# Nanobody recognition of an HPt domain

The surface covered by this nanobody was mostly helical, a run of small and hydrophobic side chains interspersed with acidic ones, joined by a loop near the N-terminus. It belonged to an HPt domain-containing protein from Pseudomonadota.

Target sequence: METKPSTVPMDLPALREMLGGSDDLVGIILGKFRPEIEADISQLQVLVETDDIDAEAVRSLAHRLKGSCSNTKTLPMAEIAQALQFSMAGGDLVTAKPLVEALVTERARLEEYLSQQGY

Starting nanobody: QVQLVESGGGMVQPGGSLRLSCAASGFNFRVYQMSWVRRAPGKGPEWVSDISYGGLMTWYADSVKGRFTISRDNAKNTLYLQMNSLKPEDTALYYCARARIVNPDVYDHWGQGTQVTVSS

A model of the two together, with the target as the first chain:
Amino acid sequence: METKPSTVPMDLPALREMLGGSDDLVGIILGKFRPEIEADISQLQVLVETDDIDAEAVRSLAHRLKGSCSNTKTLPMAEIAQALQFSMAGGDLVTAKPLVEALVTERARLEEYLSQQGY
Amino acid sequence: QVQLVESGGGMVQPGGSLRLSCAASGFNFRVYQMSWVRRAPGKGPEWVSDISYGGLMTWYADSVKGRFTISRDNAKNTLYLQMNSLKPEDTALYYCARARIVNPDVYDHWGQGTQVTVSS
Repeated sequence: METKPSTVPMDLPALREMLGGSDDLVGIILGKFRPEIEADISQLQVLVETDDIDAEAVRSLAHRLKGSCSNTKTLPMAEIAQALQFSMAGGDLVTAKPLVEALVTERARLEEYLSQQGY
Repeated sequence: QVQLVESGGGMVQPGGSLRLSCAASGFNFRVYQMSWVRRAPGKGPEWVSDISYGGLMTWYADSVKGRFTISRDNAKNTLYLQMNSLKPEDTALYYCARARIVNPDVYDHWGQGTQVTVSS
């Protein structure tokens, strides 16, 4: 089967444009964003590993993560977070663990990309 | 049970258009990446197009890029493929496929397919 092209984890040109072309502001924003999403995803991992998943806690954190990702043009992760948010709001607890695992994989992909870009 | 039912295939002349639909049921459609895959006579499966959970991201094989458009309506649990400027090499059985959440390059369900035949 043919390999499909990958979507970039973050649209850095769009983020830079949103920040007025300032490389310094991009660096500052990423310096806050990266630890924040790492903490959010780590907390999501904890929340979905219990026997009795707190769906509202997961939904709320997923909503926050989606917002952070949208504001930084991190669309692939934003879509996974949105799917998790909708799954919890609809009572679909079965997909919670796989969706958090997808967030973990996407964060690793994002980290590699940002490193390649000099961050 | 997970069901994917394709429709909209048929015979069309080169340069023509068709719109395929895939009705999904038995699962939470909006949290899965969905795909179209085709199988030409005597050939193995060929990936055609993917669409992300919310429809914001789409991907196309080079052979169909610019001619085919994938879309989804999560409220109707339906996946679509608009096929324009059809060529004889597009002749195939077209399948709707559901990607695994953890590894979306792997499909865990698909339908029986709908036949598209492009000939003069």

All structures and outcomes here were computed, so statements about binding reflect predicted interface quality without experimental support. Residues are numbered sequentially along each chain, not by an antibody scheme.

At the outset, the binder's CDR1 loop met the target's Ala83, Phe86 and Asp92, while CDR2 gathered around target Glu79. CDR3 rested on the target helix bearing Pro98, and the framework approached target Lys4. Each candidate made one replacement in the running best, initially the starting nanobody.

## 1. Gly54 to His

Replacing Gly54 with His in CDR2 lowered predicted affinity, and the starting design stood. Glycine had only grazed the target's Glu79, and the histidine variant could not be placed reliably. The loop may have needed glycine's small size or backbone freedom.

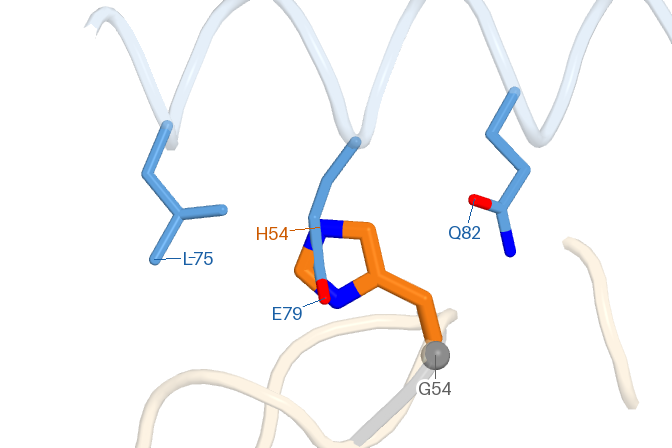
Gly54 to His, laid onto the earlier pose near target Leu75, Glu79 and Gln82, with the old residue gray, the new one orange and the target's residues blue. Only one of the repeated predictions is pictured each time, with dashes for its possible hydrogen bonds; a bond that most other predictions lack is treated as absent in the text.

## 2. Asn28 to His

Asn28 to His, in CDR1, had a negative predicted effect and was dropped. Asparagine had hydrogen-bonded to the target's Asp92. The position of histidine was uncertain, but its bulkier ring may have been unable to reproduce that bond.

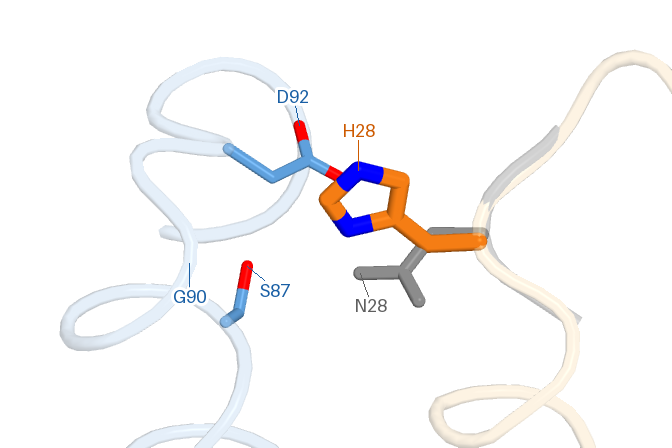
Asn28 to His, with target Ser87, Gly90 and Asp92.

## 3. Tyr53 to Leu

With Tyr53 to Leu in CDR2, predicted affinity rose, and this candidate became the running best. Tyrosine had lain against the target's Glu79, Ile80 and Ala83, whereas leucine touched only Glu79. Elsewhere, binder Asn28 gained a hydrogen bond to target Ser87, and binder Val31 reached target Leu99. The smaller side chain perhaps let CDR1 settle closer.

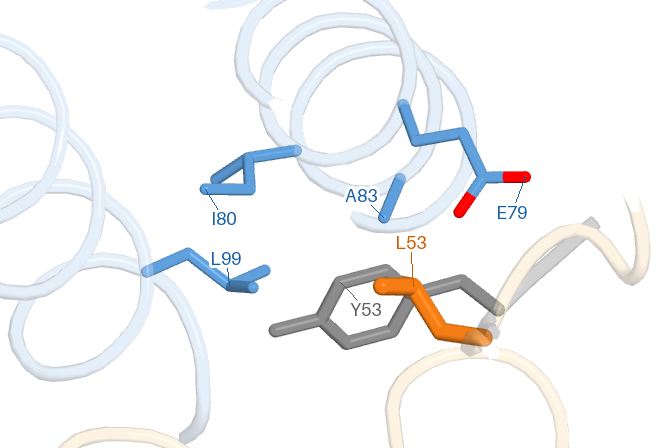
Tyr53 to Leu, with target Glu79, Ile80, Ala83 and Leu99.

## 4. Met57 to Tyr

Met57 to Tyr, in CDR2, gave lower predicted affinity and was not kept. Tyrosine preserved methionine's contacts with the target's Thr7 and Pro76 but lost the one with Glu79. New packing of binder Leu56 against target Leu75, and binder Trp59 against target Pro5, apparently did not compensate.

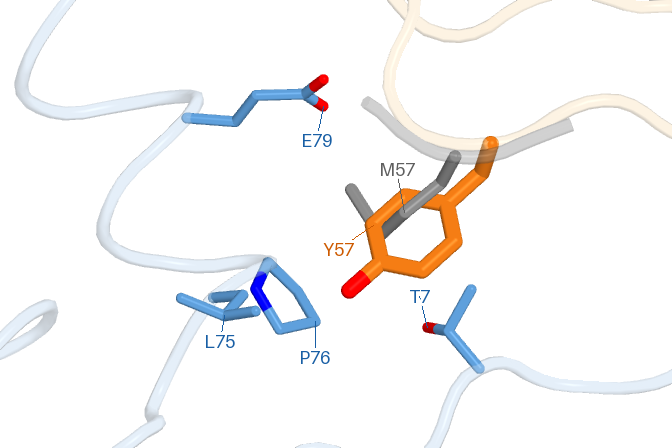
Met57 to Tyr, with target Thr7, Leu75, Pro76 and Glu79.

## 5. Gln33 to Glu

Changing Gln33 to Glu in CDR1 raised predicted affinity, and Glu33 joined Leu53 in the running best. Glutamine had scarcely reached the target's Lys4; glutamate formed a salt bridge with it. Charge was the likely cause, since the two side chains are nearly the same shape. Meanwhile, binder Trp47 gained packing with target Thr3, and binder Trp59 lost its packing with target Thr7.

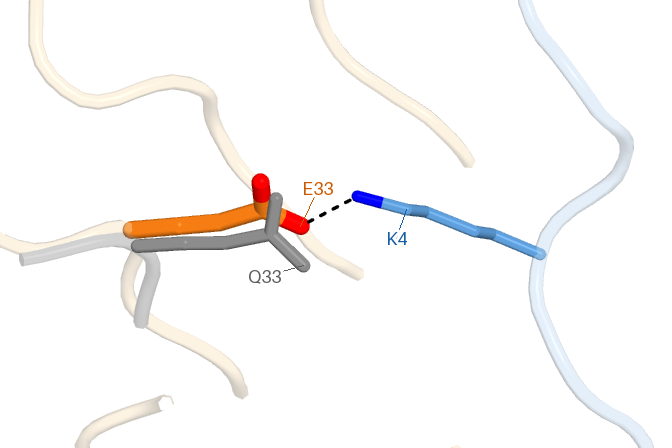
Gln33 to Glu, with target Lys4.

## 6. Met57 to Tyr

When Met57 to Tyr was tried with Glu33 present, predicted affinity fell, so methionine stayed. In this background methionine touched the target's Leu75, Pro76 and Glu79. Tyrosine added target Thr7 but again gave up Glu79. Among other shifts, the backbone of binder Gly55 gained a hydrogen bond to that glutamate, while binder Leu53 lost contact with it.

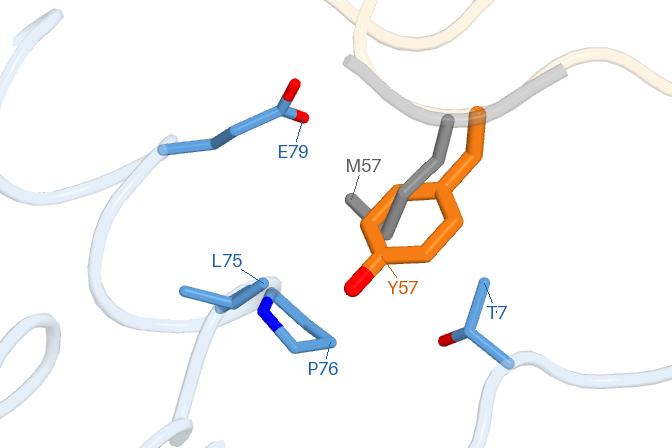
Met57 to Tyr, beside target Thr7, Leu75, Pro76 and Glu79.

## 7. Val31 to Ile

Val31 to Ile, in CDR1, made predicted affinity fall sharply and was discarded. Isoleucine retained valine's contacts with the target's Ala83 and Leu99 and added Thr95, but binder Val102 came away from target Pro98. One extra carbon in a snug site may have pushed the surfaces apart.

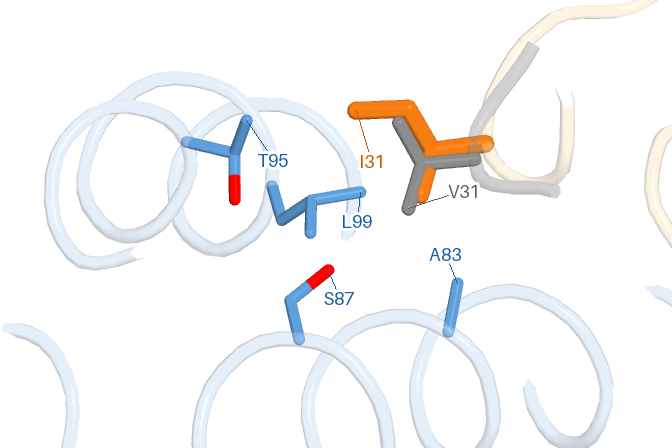
Val31 to Ile, with target Ala83, Ser87, Thr95 and Leu99.

## 8. Asn28 to Asp

For Asn28 to Asp the predicted effect was strongly negative, and asparagine remained. Its amide had hydrogen-bonded to the target's Ser87 and Asp92, whereas the variant yielded no dependable arrangement. Aspartate lacks the amide's donor group, and its charge would probably repel Asp92.

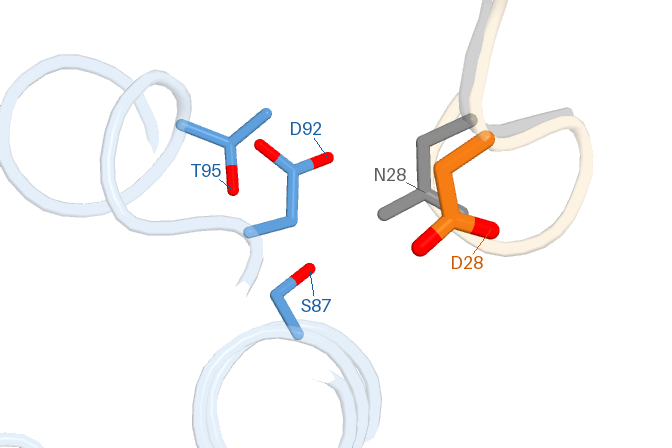
Asn28 to Asp, with target Ser87, Asp92 and Thr95.

## 9. Ser52 to Ile

The candidate carrying Ser52 to Ile in CDR2 had much lower predicted affinity and was set aside. Serine had hydrogen-bonded to the target's Glu79. Isoleucine, whose placement was unresolved, has no hydroxyl to offer a carboxylate and may also have crowded it.

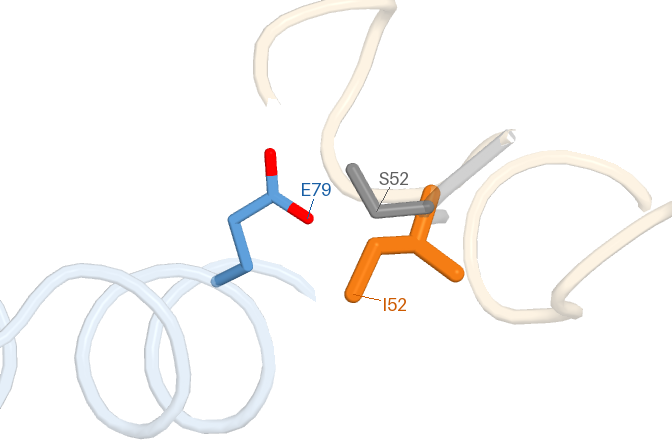
Ser52 to Ile, laid onto the earlier pose beside target Glu79.

## 10. Val102 to Tyr

After Val102 to Tyr in CDR3, predicted affinity fell steeply, leaving the running best unchanged. Valine had nestled against the target's Pro98 and Glu101. No trustworthy geometry emerged for tyrosine, whose ring was plausibly too large for this spot on the helix.

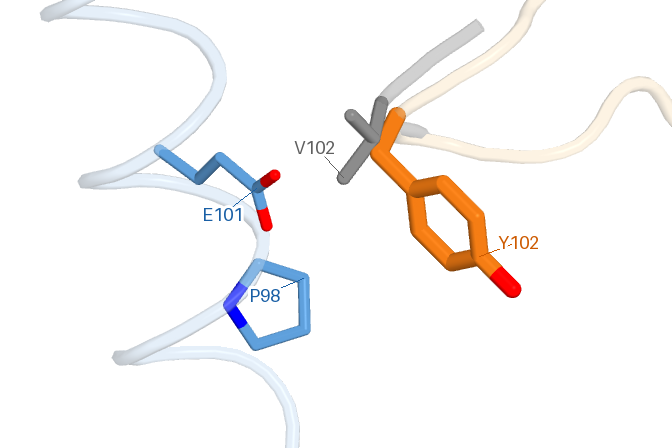
Val102 to Tyr, with target Pro98 and Glu101.

## 11. Arg30 to Lys

Arg30 to Lys, in CDR1, lowered predicted affinity and was not adopted. Arginine had rested on the target's Phe86, which lysine only brushed. Both are positive, so the position seemed to depend on surface contact, which arginine's flat guanidinium group supplies more readily.

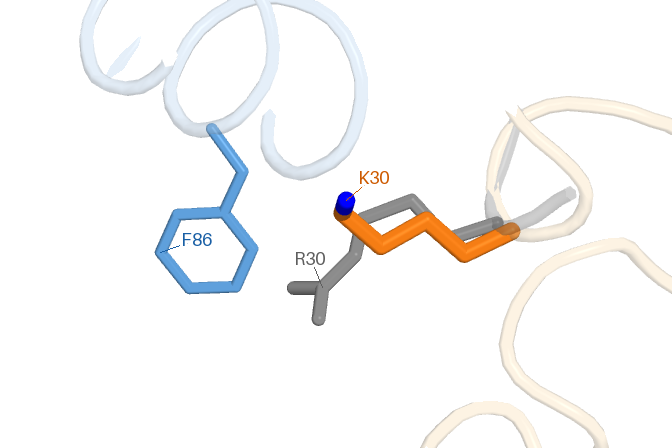
Arg30 to Lys, with target Phe86.

## 12. Ser52 to Gly

With Ser52 to Gly, predicted affinity was far lower, and serine was retained. The variant's contacts could not be established, but glycine has no side chain to bond with the target's Glu79. Since both larger and smaller residues fared poorly, the missing hydroxyl was the likeliest shared cause.

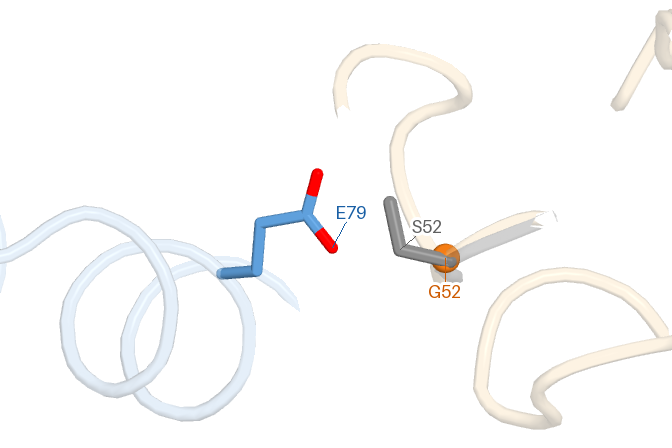
Ser52 to Gly, with target Glu79.

## 13. Met57 to Phe

Met57 to Phe had a positive predicted effect and entered the running best. Phenylalanine kept the target's Leu75, Pro76 and Glu79 in contact and added Thr7. Binder Gly55 gained a backbone hydrogen bond to Glu79, binder Leu53 lost its packing there, and binder Val31 reached target Thr95.

Those neighboring shifts had also accompanied tyrosine in candidate 6, so they could hardly explain the difference. More probably a ring suited this patch, while tyrosine's hydroxyl prevented it from seating against Glu79.

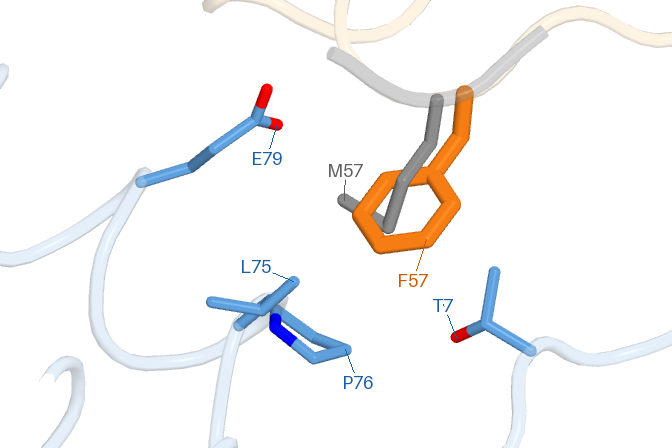
Met57 to Phe, with target Thr7, Leu75, Pro76 and Glu79.

## 14. Val31 to Ile

Val31 to Ile, now alongside Phe57, gave much lower predicted affinity and was rejected. Both side chains touched the target's Ala83, Thr95 and Leu99. Binder Leu53 regained target Glu79, while binder Asn28 lost its packing against target Asp92. These modest changes did not explain so large a fall.

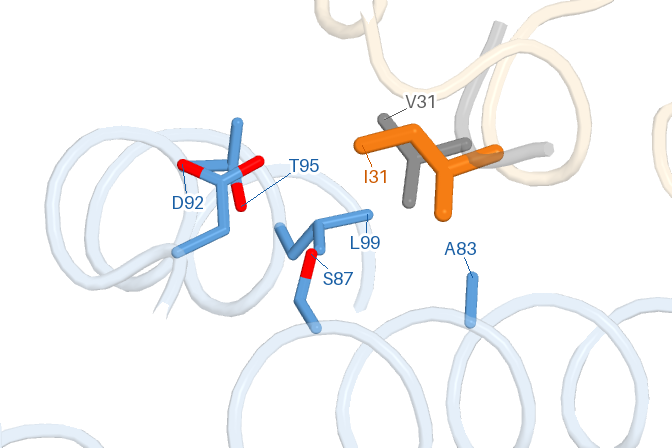
Val31 to Ile, with target Ala83, Ser87, Asp92, Thr95 and Leu99.

## 15. Arg30 to Phe

With Arg30 to Phe, predicted affinity was higher, and the replacement was carried forward. Where arginine had met only the target's Phe86, phenylalanine also covered Ala83 and Ser87, although binder Val31 lost touch with target Thr95. Together with the lysine result, this suggested that a broad, flat side chain mattered more here than positive charge.

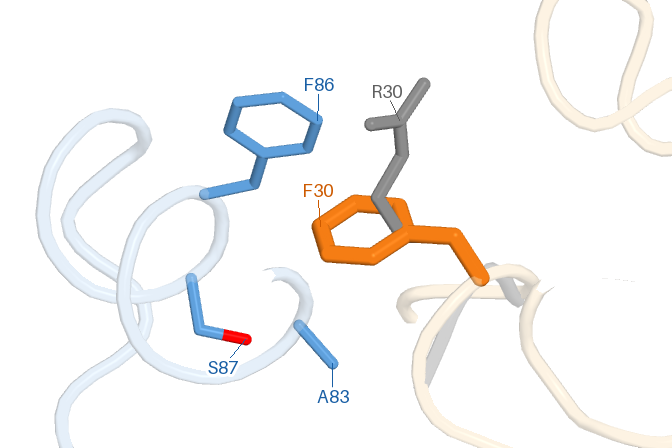
Arg30 to Phe, with target Ala83, Phe86 and Ser87.

## 16. Val31 to Ile

Made next to Phe30, Val31 to Ile had a strongly negative predicted effect, and valine stayed. Isoleucine added the target's Thr95 to Ala83 and Leu99, but binder Phe30 lost Ala83 and binder Ile101 lost Thr95. In every background, another binder residue had surrendered a contact, a pattern consistent with crowding.

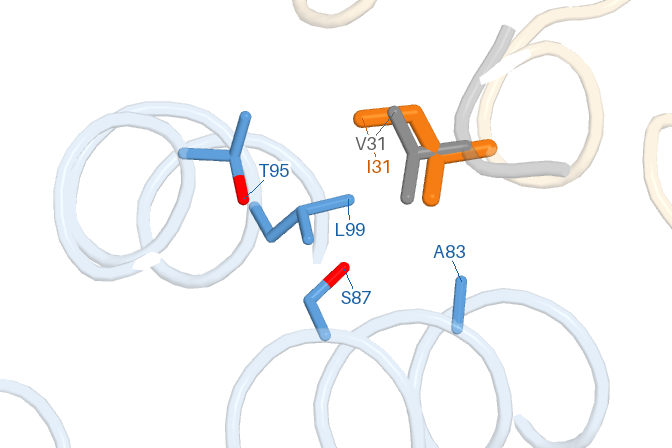
Val31 to Ile, among target Ala83, Ser87, Thr95 and Leu99.

## 17. Ala99 to Ser

Ala99 to Ser, in the binder's CDR3, left predicted affinity about the same and was not taken up. Neither residue made lasting contact with the target, so the added hydroxyl presumably had little to act on.

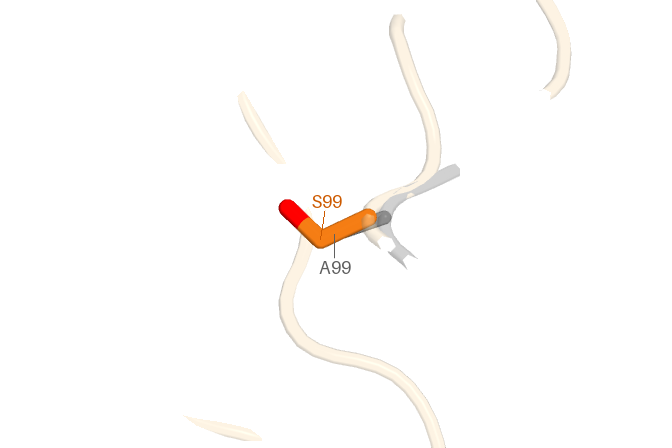
Ala99 to Ser, with no target residue close enough to be drawn.

## 18. Gly55 to Arg

For Gly55 to Arg in CDR2, the predicted effect was roughly neutral, and the running best stood. The hydrogen bond to the target's Glu79 came from the backbone and survived, which may explain the tolerance. Binder Trp47 gained contact with target Thr3, while binder Phe30 lost target Ser87.

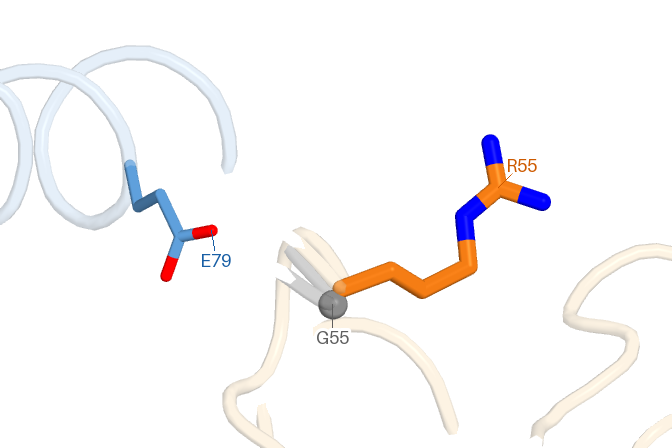
Gly55 to Arg, with target Glu79.

## The resulting design and the target's preferences

Candidate 15 was the best overall, combining Tyr53 to Leu, Gln33 to Glu, Met57 to Phe and Arg30 to Phe. Its interface was modelled with confidence, and its predicted affinity was far higher than the starting nanobody's.

Final sequence: QVQLVESGGGMVQPGGSLRLSCAASGFNFFVYEMSWVRRAPGKGPEWVSDISLGGLFTWYADSVKGRFTISRDNAKNTLYLQMNSLKPEDTALYYCARARIVNPDVYDHWGQGTQVTVSS

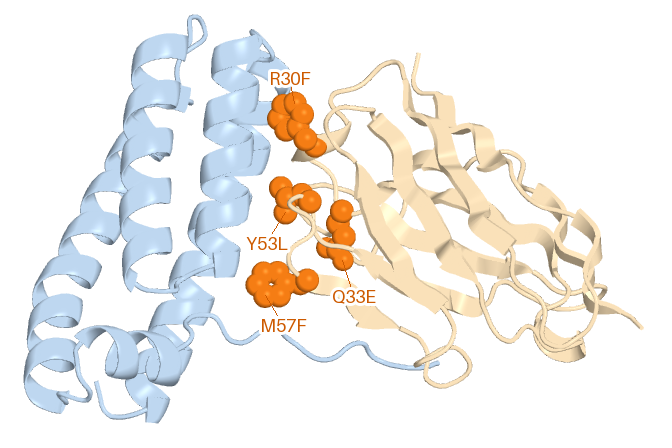
The whole final complex, with the target pale blue, the binder pale orange and the side chains that differ from the start as orange spheres.

The predictions favored a binder that gave the target's charged residues suitable partners. Target Glu79 was held by the binder's Ser52 and the backbone of residues 54 to 56, with leucine preferred to tyrosine at 53. Target Lys4 paired with the binder's acidic Glu33 and Asp50, and target Asp92 with the neutral amide of binder Asn28.

Around these polar anchors, the predictions favored phenylalanine at binder positions 30 and 57 and compact valine at 31 and 102, with the binder's Trp47, Trp59 and Ile101 supplying further packing. They argued against enlarging Val31, Gly54 or Val102, removing the hydroxyl of Ser52, and placing histidine or aspartate at 28, lysine at 30 or tyrosine at 57.